Interviewer: The target is the UPF0125 protein CUN60_07530 from Pseudomonadota, possibly a single domain of it: MELIEIEVAFATPLLQKIIKLTVPTNTKITEAIQLSGIEKYFPGYELTNMPVGIFGKRQFETENYTLKAGDRIEIYRPLSKTPNQKRLERAKNK

The starting binder is this antibody Fv: VH: QVQLVQSGAEVKKPGASVKVSCKAFGYTFTDYYIHWVRQAPGQGLEWVGWIDPFMNLTNYAQKFQGRVTMTRDTSISTAYMELSRLRSDDTAVYYCARSVEDYYDLDIWGQGTMVTVSS VL: DIQMTQSPSSVSASVGDRVTIACRASESVSNYLNWYQQRPGKAPQLLIYAADNLESGVPSRFSGSGSGTDFTLTINSLQPEDFATYYCQQSYSRYVTFGGGTKLEIK

Structure prediction before any mutation:
């Protein structure tokens, strides 16, 4: 079984964590988040149910994504504003 | 109202480092990515990298990997770019710009910081 | 890296003309394509995001189209203030890249 090294990242204003781990190539994003143990640092968050991205790019179909060596899984913080809300705000300022 | 204000021009010798600052005004600093983009005299735009100020994560263009470090201080809404082992072809105007996280549309740009590297 | 190729590299046109600038990606970038205007001595300004969305405050004579690998920026009824250099930029890949630019000169 081929193994790859990846990272899992999450942050709040008070704590940022990047966890490096080695997983099989067939590991799904959600499984990797669980295997990382990152949830222990952030009680009150259900990190496996939150939006994710790879190096800042959202992954909408996480079950179909094939992890690659060197990927960084980024768990997006709870959003106070969506991208569309941010663009609406910038339109008001013009 | 919404603006990015950069530190002043720098003159450096080859082999030195430079650190440029970018202070955000008029918006929640941690809601947007900060990108750094440079432009050599008479040339086009070249992406250097981005920082996510909320998560303190970075992503650098391959040609700058190992020479660039991007940091931020959320208490003063300021992003920094440090470029080391400078050479003459690093002479450029360095811009910071913010983006929304999905399309990286750079809607607000700093005024630019001229960095001149000469012996 | 995804290479972005702009054509033409420069164009001269008269006030009132319709100008089209092309941007081609070396591989698909879906609709992750933005357009910028840069006037001499100034920072770039966002014109179009996500291929065809006009940024607020940008005149309606500007429009974008395309997806995948082939994109265009169109300026209808060229104005004197449109003298500038125009850049496309993709954000599909991990590494952002810009096109080489198209310099628009007003006759």
């Amino acid at each position: 079984m081929e193994l790859i090294e990846i990272e899992v990242a999450f942050a709040t204003p008070l704590l940022q964590k990047i966890i490096k781990l080695t997983v099989p190539t067939n590991t799904k994003i959600t499984e990797a988040i669980q295997l990382s143990g990152i949830e222990k640092y952030f009680p009150g968050y259900e990190l496996t149910n939150m939006p994710v991205g790879i190096f800042g790019k959202r992954q909408f179909e996480t079950e179909n994504y094939t992890l690659k060596a060197g990927d960084r899984i980024e768990i997006y913080r709870p959003l106070s504003k969506t991208p569309n809300q941010k663009r609406l705000e910038r339109a008001k300022n013009k | 109202q919404v603006q990015l204000v950069q530190s002043g021009a720098e003159v450096k010798k080859p082999g030195a480092s430079v650190k440029v600052s970018c202070k955000a005004f008029g918006y929640t600093f941690t809601d947007y990515y900060i990108h750094w983009v440079r432009q050599a005299p008479g040339q086009g735009l070249e992406w250097v990298g981005w920082i996510d100020p909320f998560m303190n994560l970075t992503n650098y263009a391959q040609k700058f990997q190992g020479r660039v470090t991007m940091t931020r201080d959320t208490s003063i809404s300021t992003a920094y770019m440090e470029l080391s082992r400078l050479r003459s072809d690093d002479t450029a105007v360095y811009y910071c710009a913010r983006s929304v996280e999905d399309y990286y549309d750079l809607d607000i740009w700093g005024q630019g910081t001229m960095v001149t590297v000469s012996s | 890296d995804i290479q972005m190729t702009q054509s033409p590299s420069s164009v001269s046109a008269s006030v009132g003309d319709r100008v089209t600038i092309a941007c081609r990606a070396s591989e698909s970038v879906s609709n992750y394509l933005n357009w910028y205007q840069q006037r001499p001595g100034k920072a770039p300004q966002l014109l179009i995001y996500a291929a065809d969305n006009l940024e607020s405050g940008v005149p309606s004579r500007f429009s974008g189209s395309g997806s995948g690998t082939d994109f265009t920026l169109t300026i209808n009824s060229l104005q004197p203030e449109d003298f500038a250099t125009y850049y496309c930029q993709q954000s599909y890949s991990r590494y952002v890249t810009f096109g080489g630019g198209t310099k628009l000169e007003i006759k």

How does it sit?

Designer: All structures and outcomes here are computed predictions, not measurements. Numbering is sequential along each chain; H: and L: mark the binder's heavy and light chains, and target residues have no prefix.

Acidic residues in CDR-H3 face a basic helix carrying K86, R87 and R90, with H:V100 tucked against it. In CDR-H2, H:M55 and H:L57 cover a strand surface around A9 and I18. Both chains meet the target loop from F55 to R58.

Interviewer: What does H:E101D+H:D105E+L:V96S do?

Designer: This mutant ranks higher and becomes the baseline. In CDR-H3, the shorter H:D101 keeps its salt bridges to R58 and K86, leaves P83 and adds a backbone hydrogen bond with R58. The longer H:E105 still pairs with R87 and R90, and now also lies against R90. Neither residue at L:96, in CDR-L3, has a steady contact. The acids may fit better, but no single replacement can take the credit.

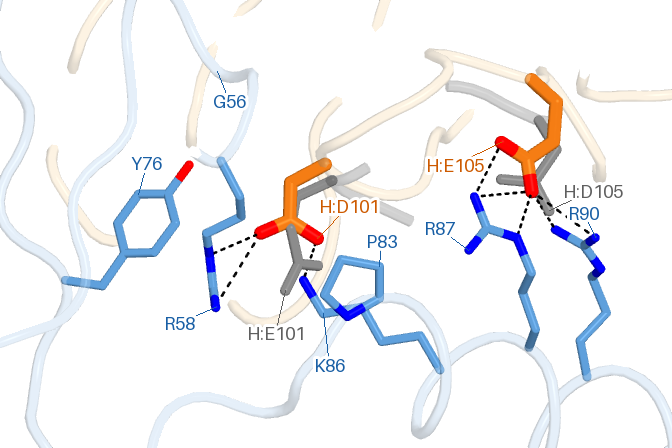
H:E101D and H:D105E near R58, K86, R87 and R90, with old side chains gray, new ones orange and target residues blue. Each close-up shows one of several predicted models, with close polar atoms joined by dashes; the text counts only contacts that most of the models share.

Interviewer: And H:V100N, in CDR-H3?

Designer: Predicted affinity falls sharply. Valine rests against P83, K86 and R87, whereas with asparagine the model finds no reliable pose. A polar amide probably suits the proline ring and the hydrocarbon stems of those basic residues poorly.

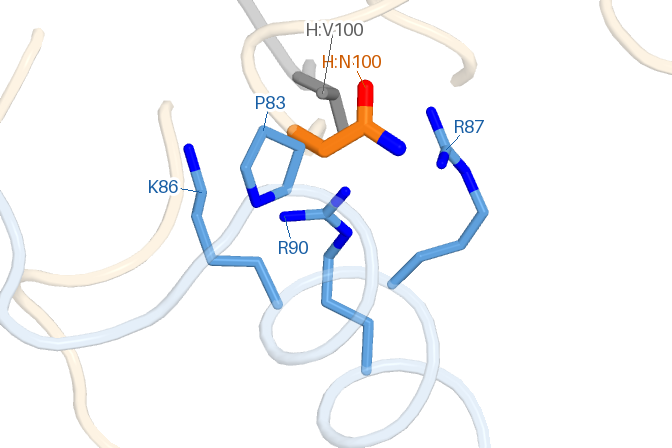
H:V100N beside P83, K86, R87 and R90.

Interviewer: What about H:V100D+H:E105D+L:N53S?

Designer: It ranks far lower. H:D100 gains a salt bridge to K86 but gives up valine's contacts with P83 and R87. H:D105 keeps its charge pairing without lying against R90, and L:53, in CDR-L2, has no steady contact either way. Lost nonpolar contact may outweigh the new bridge, though the replacements aren't separated.

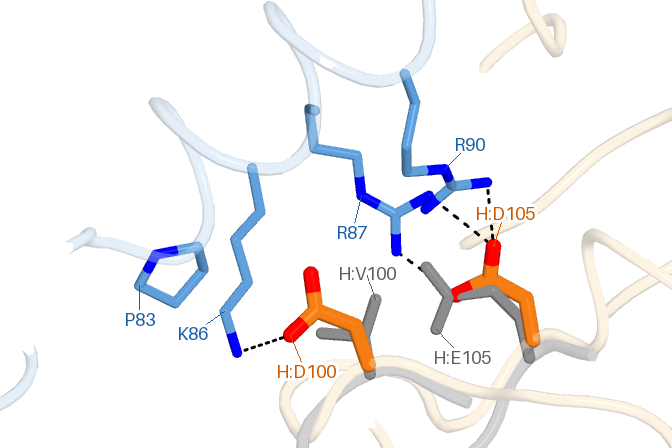
H:V100D and H:E105D with P83, K86, R87 and R90.

Interviewer: How does H:L57K fare in CDR-H2?

Designer: By the model, it is much less likely to bind. Leucine nestles among A9, I18, R72 and E74; the lysine mutant cannot be placed with confidence. Although E74 offers an opposite charge, this site seems to need a branched hydrophobic group, and R72 may repel lysine.

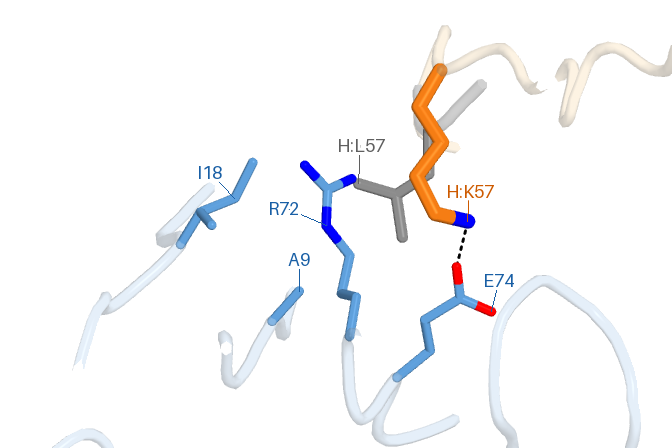
H:L57K among A9, I18, R72 and E74.

Interviewer: And H:D101A+H:D102E+H:E105P, all in CDR-H3?

Designer: That ranks far worse, with no dependable pose. In the baseline, these acids pair with R58, K86, R87 and R90. Alanine and proline remove charge, glutamate changes the reach, and proline may distort the loop. Any of these could contribute.

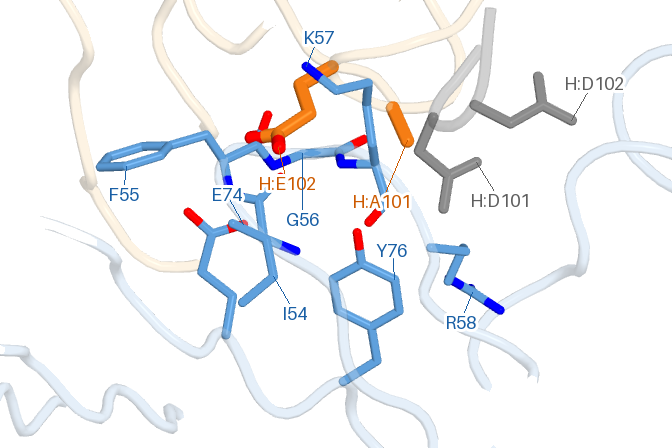
H:D101A and H:D102E laid onto the earlier design's pose, near F55, G56, K57 and R58.

Interviewer: What happens with H:Y32F+H:V100D+H:E105S?

Designer: The combination is predicted to be very damaging, and no convincing complex emerges. It alters the CDR-H1 ring against K86, puts charge at valine's nonpolar contact and removes an acid facing R87 and R90. All face the same helix, so the blame is hard to divide.

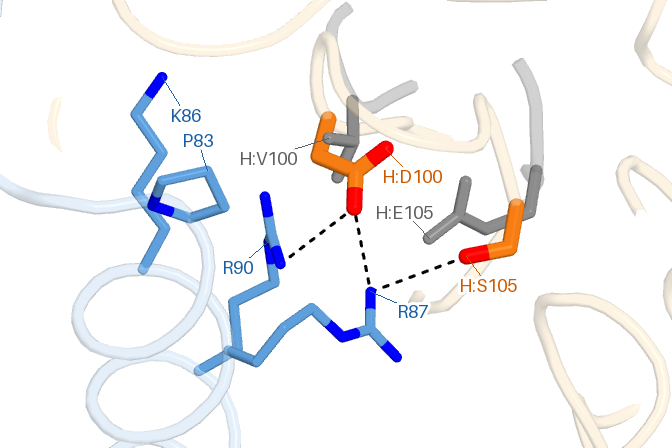
H:V100D and H:E105S alongside P83, K86, R87 and R90.

Interviewer: And H:Y32F alone?

Designer: It ranks lower, though less drastically. Phenylalanine still leans on K86, but H:D31 now sits near the like-charged E89, and contacts with F55, K57 and A91 drop away elsewhere. Tyrosine's hydroxyl may help position CDR-H1 in these polar surroundings.

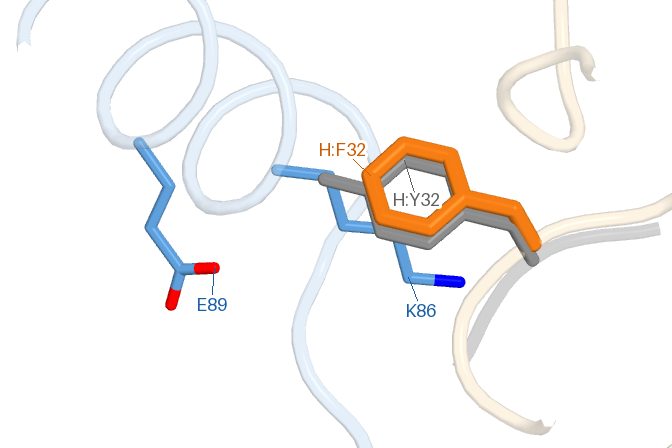
H:Y32F next to K86 and E89.

Interviewer: What does H:N56F do in CDR-H2?

Designer: Predicted affinity falls. Asparagine only grazes Q16, and phenylalanine finds no lasting partner, while H:N59 loses F55 and H:V100 loses K86. The larger ring apparently adds bulk with no surface to bury it against.

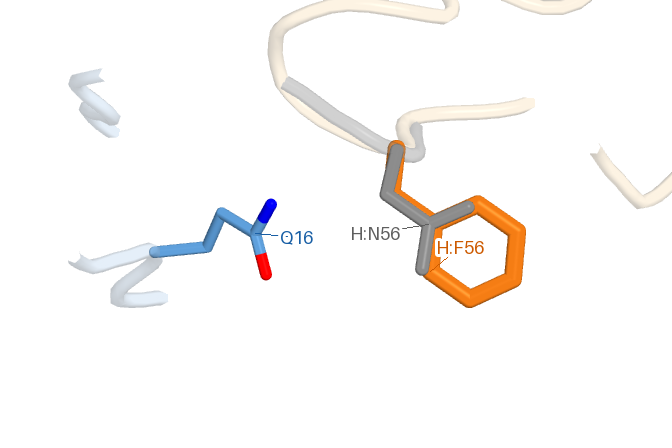
H:N56F with Q16.

Interviewer: How about H:Y33F, in CDR-H1?

Designer: This mutant ranks worse. In the baseline, tyrosine touches G56 and hydrogen-bonds to Y76. Phenylalanine keeps the G56 contact but lacks the hydroxyl for that bond, which suggests that a polar tip matters here.

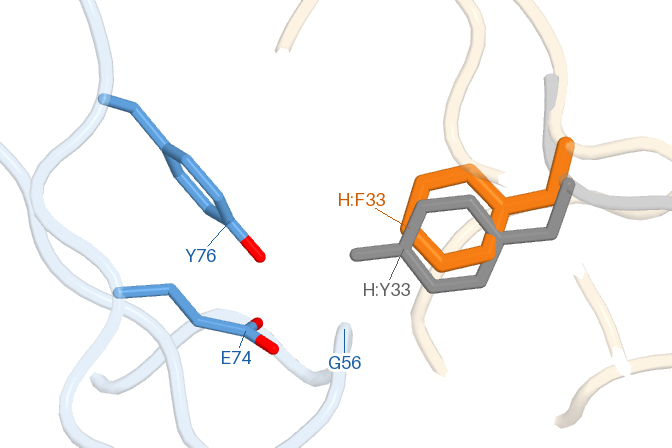
H:Y33F near G56, E74 and Y76.

Interviewer: And H:T58Y, in CDR-H2?

Designer: The model rates it less likely to bind. Either residue hydrogen-bonds to R72 through its backbone. Elsewhere, bonds to Q16 and K57 appear while L:S93 loses its own to K57, so the contacts don't explain the decline.

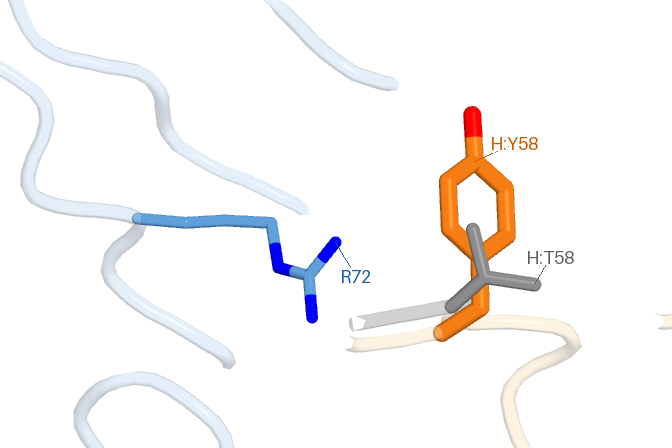
H:T58Y beside R72.

Interviewer: What comes of L:S96D, in CDR-L3?

Designer: It ranks better and joins the baseline. Neither serine nor aspartate contacts the target steadily, although H:Y104 shifts its hydrogen bond from the backbone of F55 to that of G56. Extra negative charge may suit the loop bearing K57 and R58, but no direct contact in this mutant establishes that.

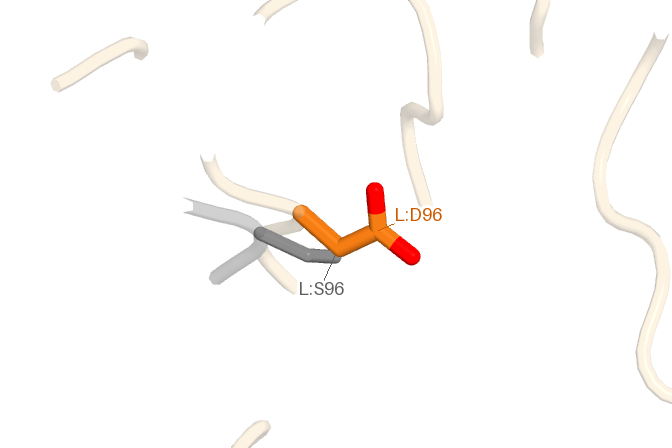
L:S96D, with no target residue close enough to draw.

Interviewer: What does H:V100N do on this baseline?

Designer: Again it ranks far lower. Here valine lies against K86, while asparagine merely brushes R87, and H:E105 and L:E55 no longer press against R90. Polar contacts gained elsewhere, including L:D96 with K57, apparently cannot make up for the nonpolar fit.

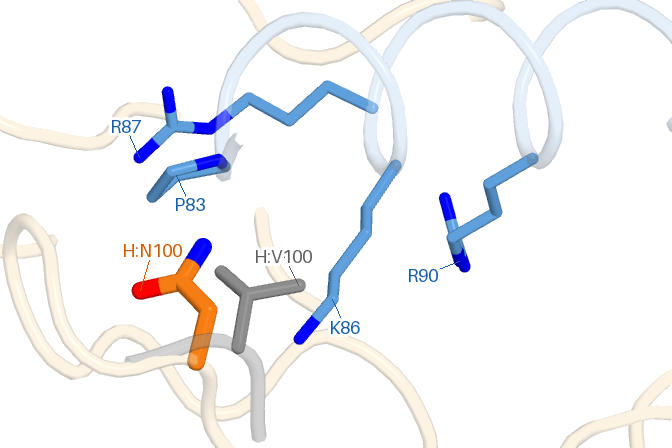
H:V100N shown with P83, K86, R87 and R90.

Interviewer: And L:R94V, in CDR-L3?

Designer: Predicted affinity drops steeply, and the pose becomes uncertain. Arginine lies against F55, and its long stem and flat, charged end suit an aromatic ring. Valine is probably too short to stand in.

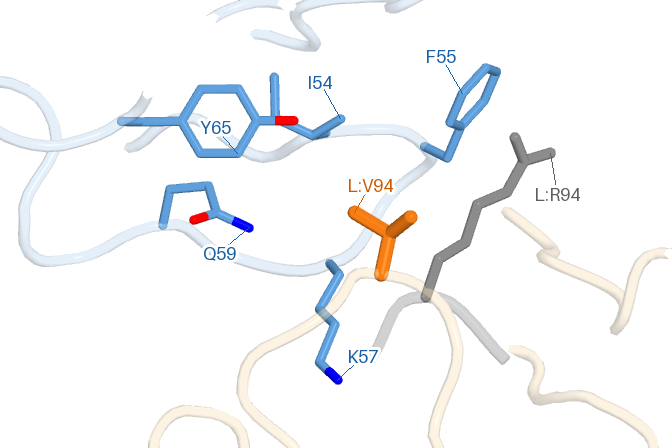
L:R94V near I54, F55, K57, Q59 and Y65.

Interviewer: How does H:T58V+H:V100G+L:Y49P fare?

Designer: It ranks much worse and yields no trustworthy pose. Glycine removes the side chain touching K86, and proline replaces a framework tyrosine resting on R87; both could also disturb the backbone. Valine at H:58 could in principle keep the backbone bond to R72, but the individual effects are unresolved.

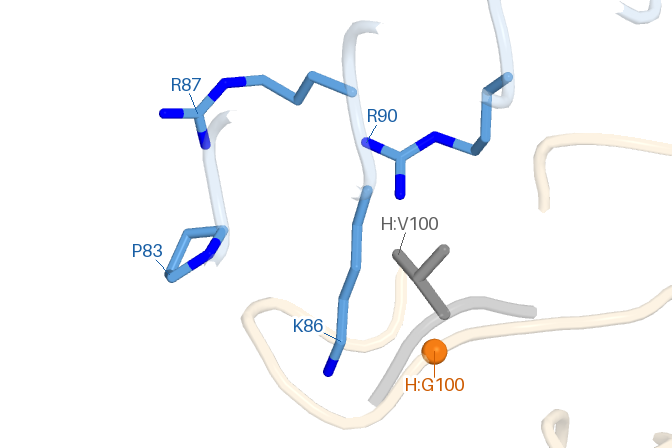
H:V100G beside P83, K86, R87 and R90.

Interviewer: What about H:Y33R, in CDR-H1?

Designer: Predicted affinity rises, and the replacement is kept. In this baseline, tyrosine only skims G56; arginine settles against it and hydrogen-bonds to its backbone. L:D96 also pairs with K57 and H:Y104 bonds to the R58 backbone, though some contact with K86 and R90 is lost. Together with the phenylalanine result, this suggests that H:33 benefits from a hydrogen-bond donor with reach.

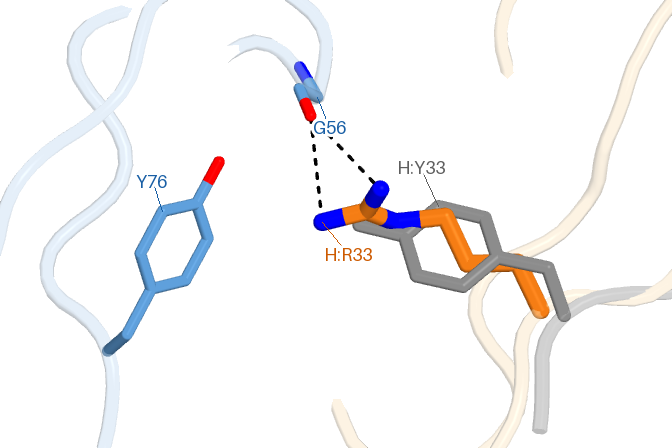
H:Y33R with G56 and Y76.

Interviewer: Which design ranks highest overall?

Designer: The one carrying H:Y33R+H:E101D+H:D105E+L:V96D relative to the start. It ranks far above that design, and its interface is predicted with confidence. Its sequence is: VH: QVQLVQSGAEVKKPGASVKVSCKAFGYTFTDYRIHWVRQAPGQGLEWVGWIDPFMNLTNYAQKFQGRVTMTRDTSISTAYMELSRLRSDDTAVYYCARSVDDYYELDIWGQGTMVTVSS VL: DIQMTQSPSSVSASVGDRVTIACRASESVSNYLNWYQQRPGKAPQLLIYAADNLESGVPSRFSGSGSGTDFTLTINSLQPEDFATYYCQQSYSRYDTFGGGTKLEIK

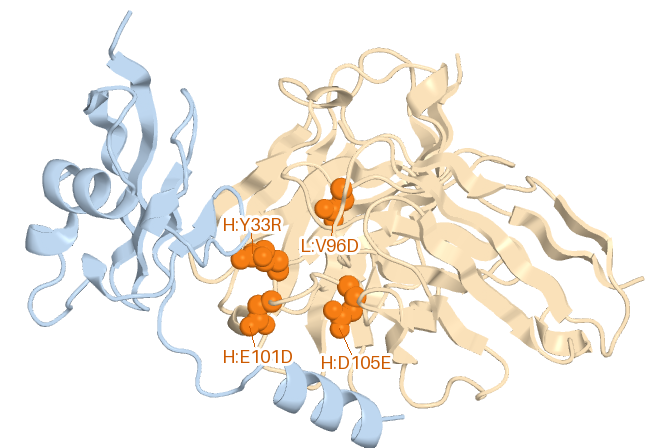
The final complex, with the target pale blue, the binder pale orange and side chains that differ from the start as orange spheres.

Interviewer: So what does this target want from a binder?

Designer: The predictions favor acids facing its basic residues: H:D101 at K86, H:D102 and H:E105 at R87, H:E105, H:D107 and L:E55 at R90, H:D31 at R77, and L:D96 at K57. They also favor nonpolar side chains at H:V100, beside P83, and at H:L57, which covers the strand surface along with H:F54 and H:M55. At the F55 and G56 loop, they prefer arginine at L:94 and a long hydrogen-bond donor at H:33.

They argue against making H:100 polar, putting lysine at H:57, shortening L:94 to valine, trading tyrosine for phenylalanine at H:32 or H:33, and adding aromatic bulk at H:56 or H:58. Removing CDR-H3 acids or introducing proline or glycine also looks risky, although that evidence comes only from combined replacements.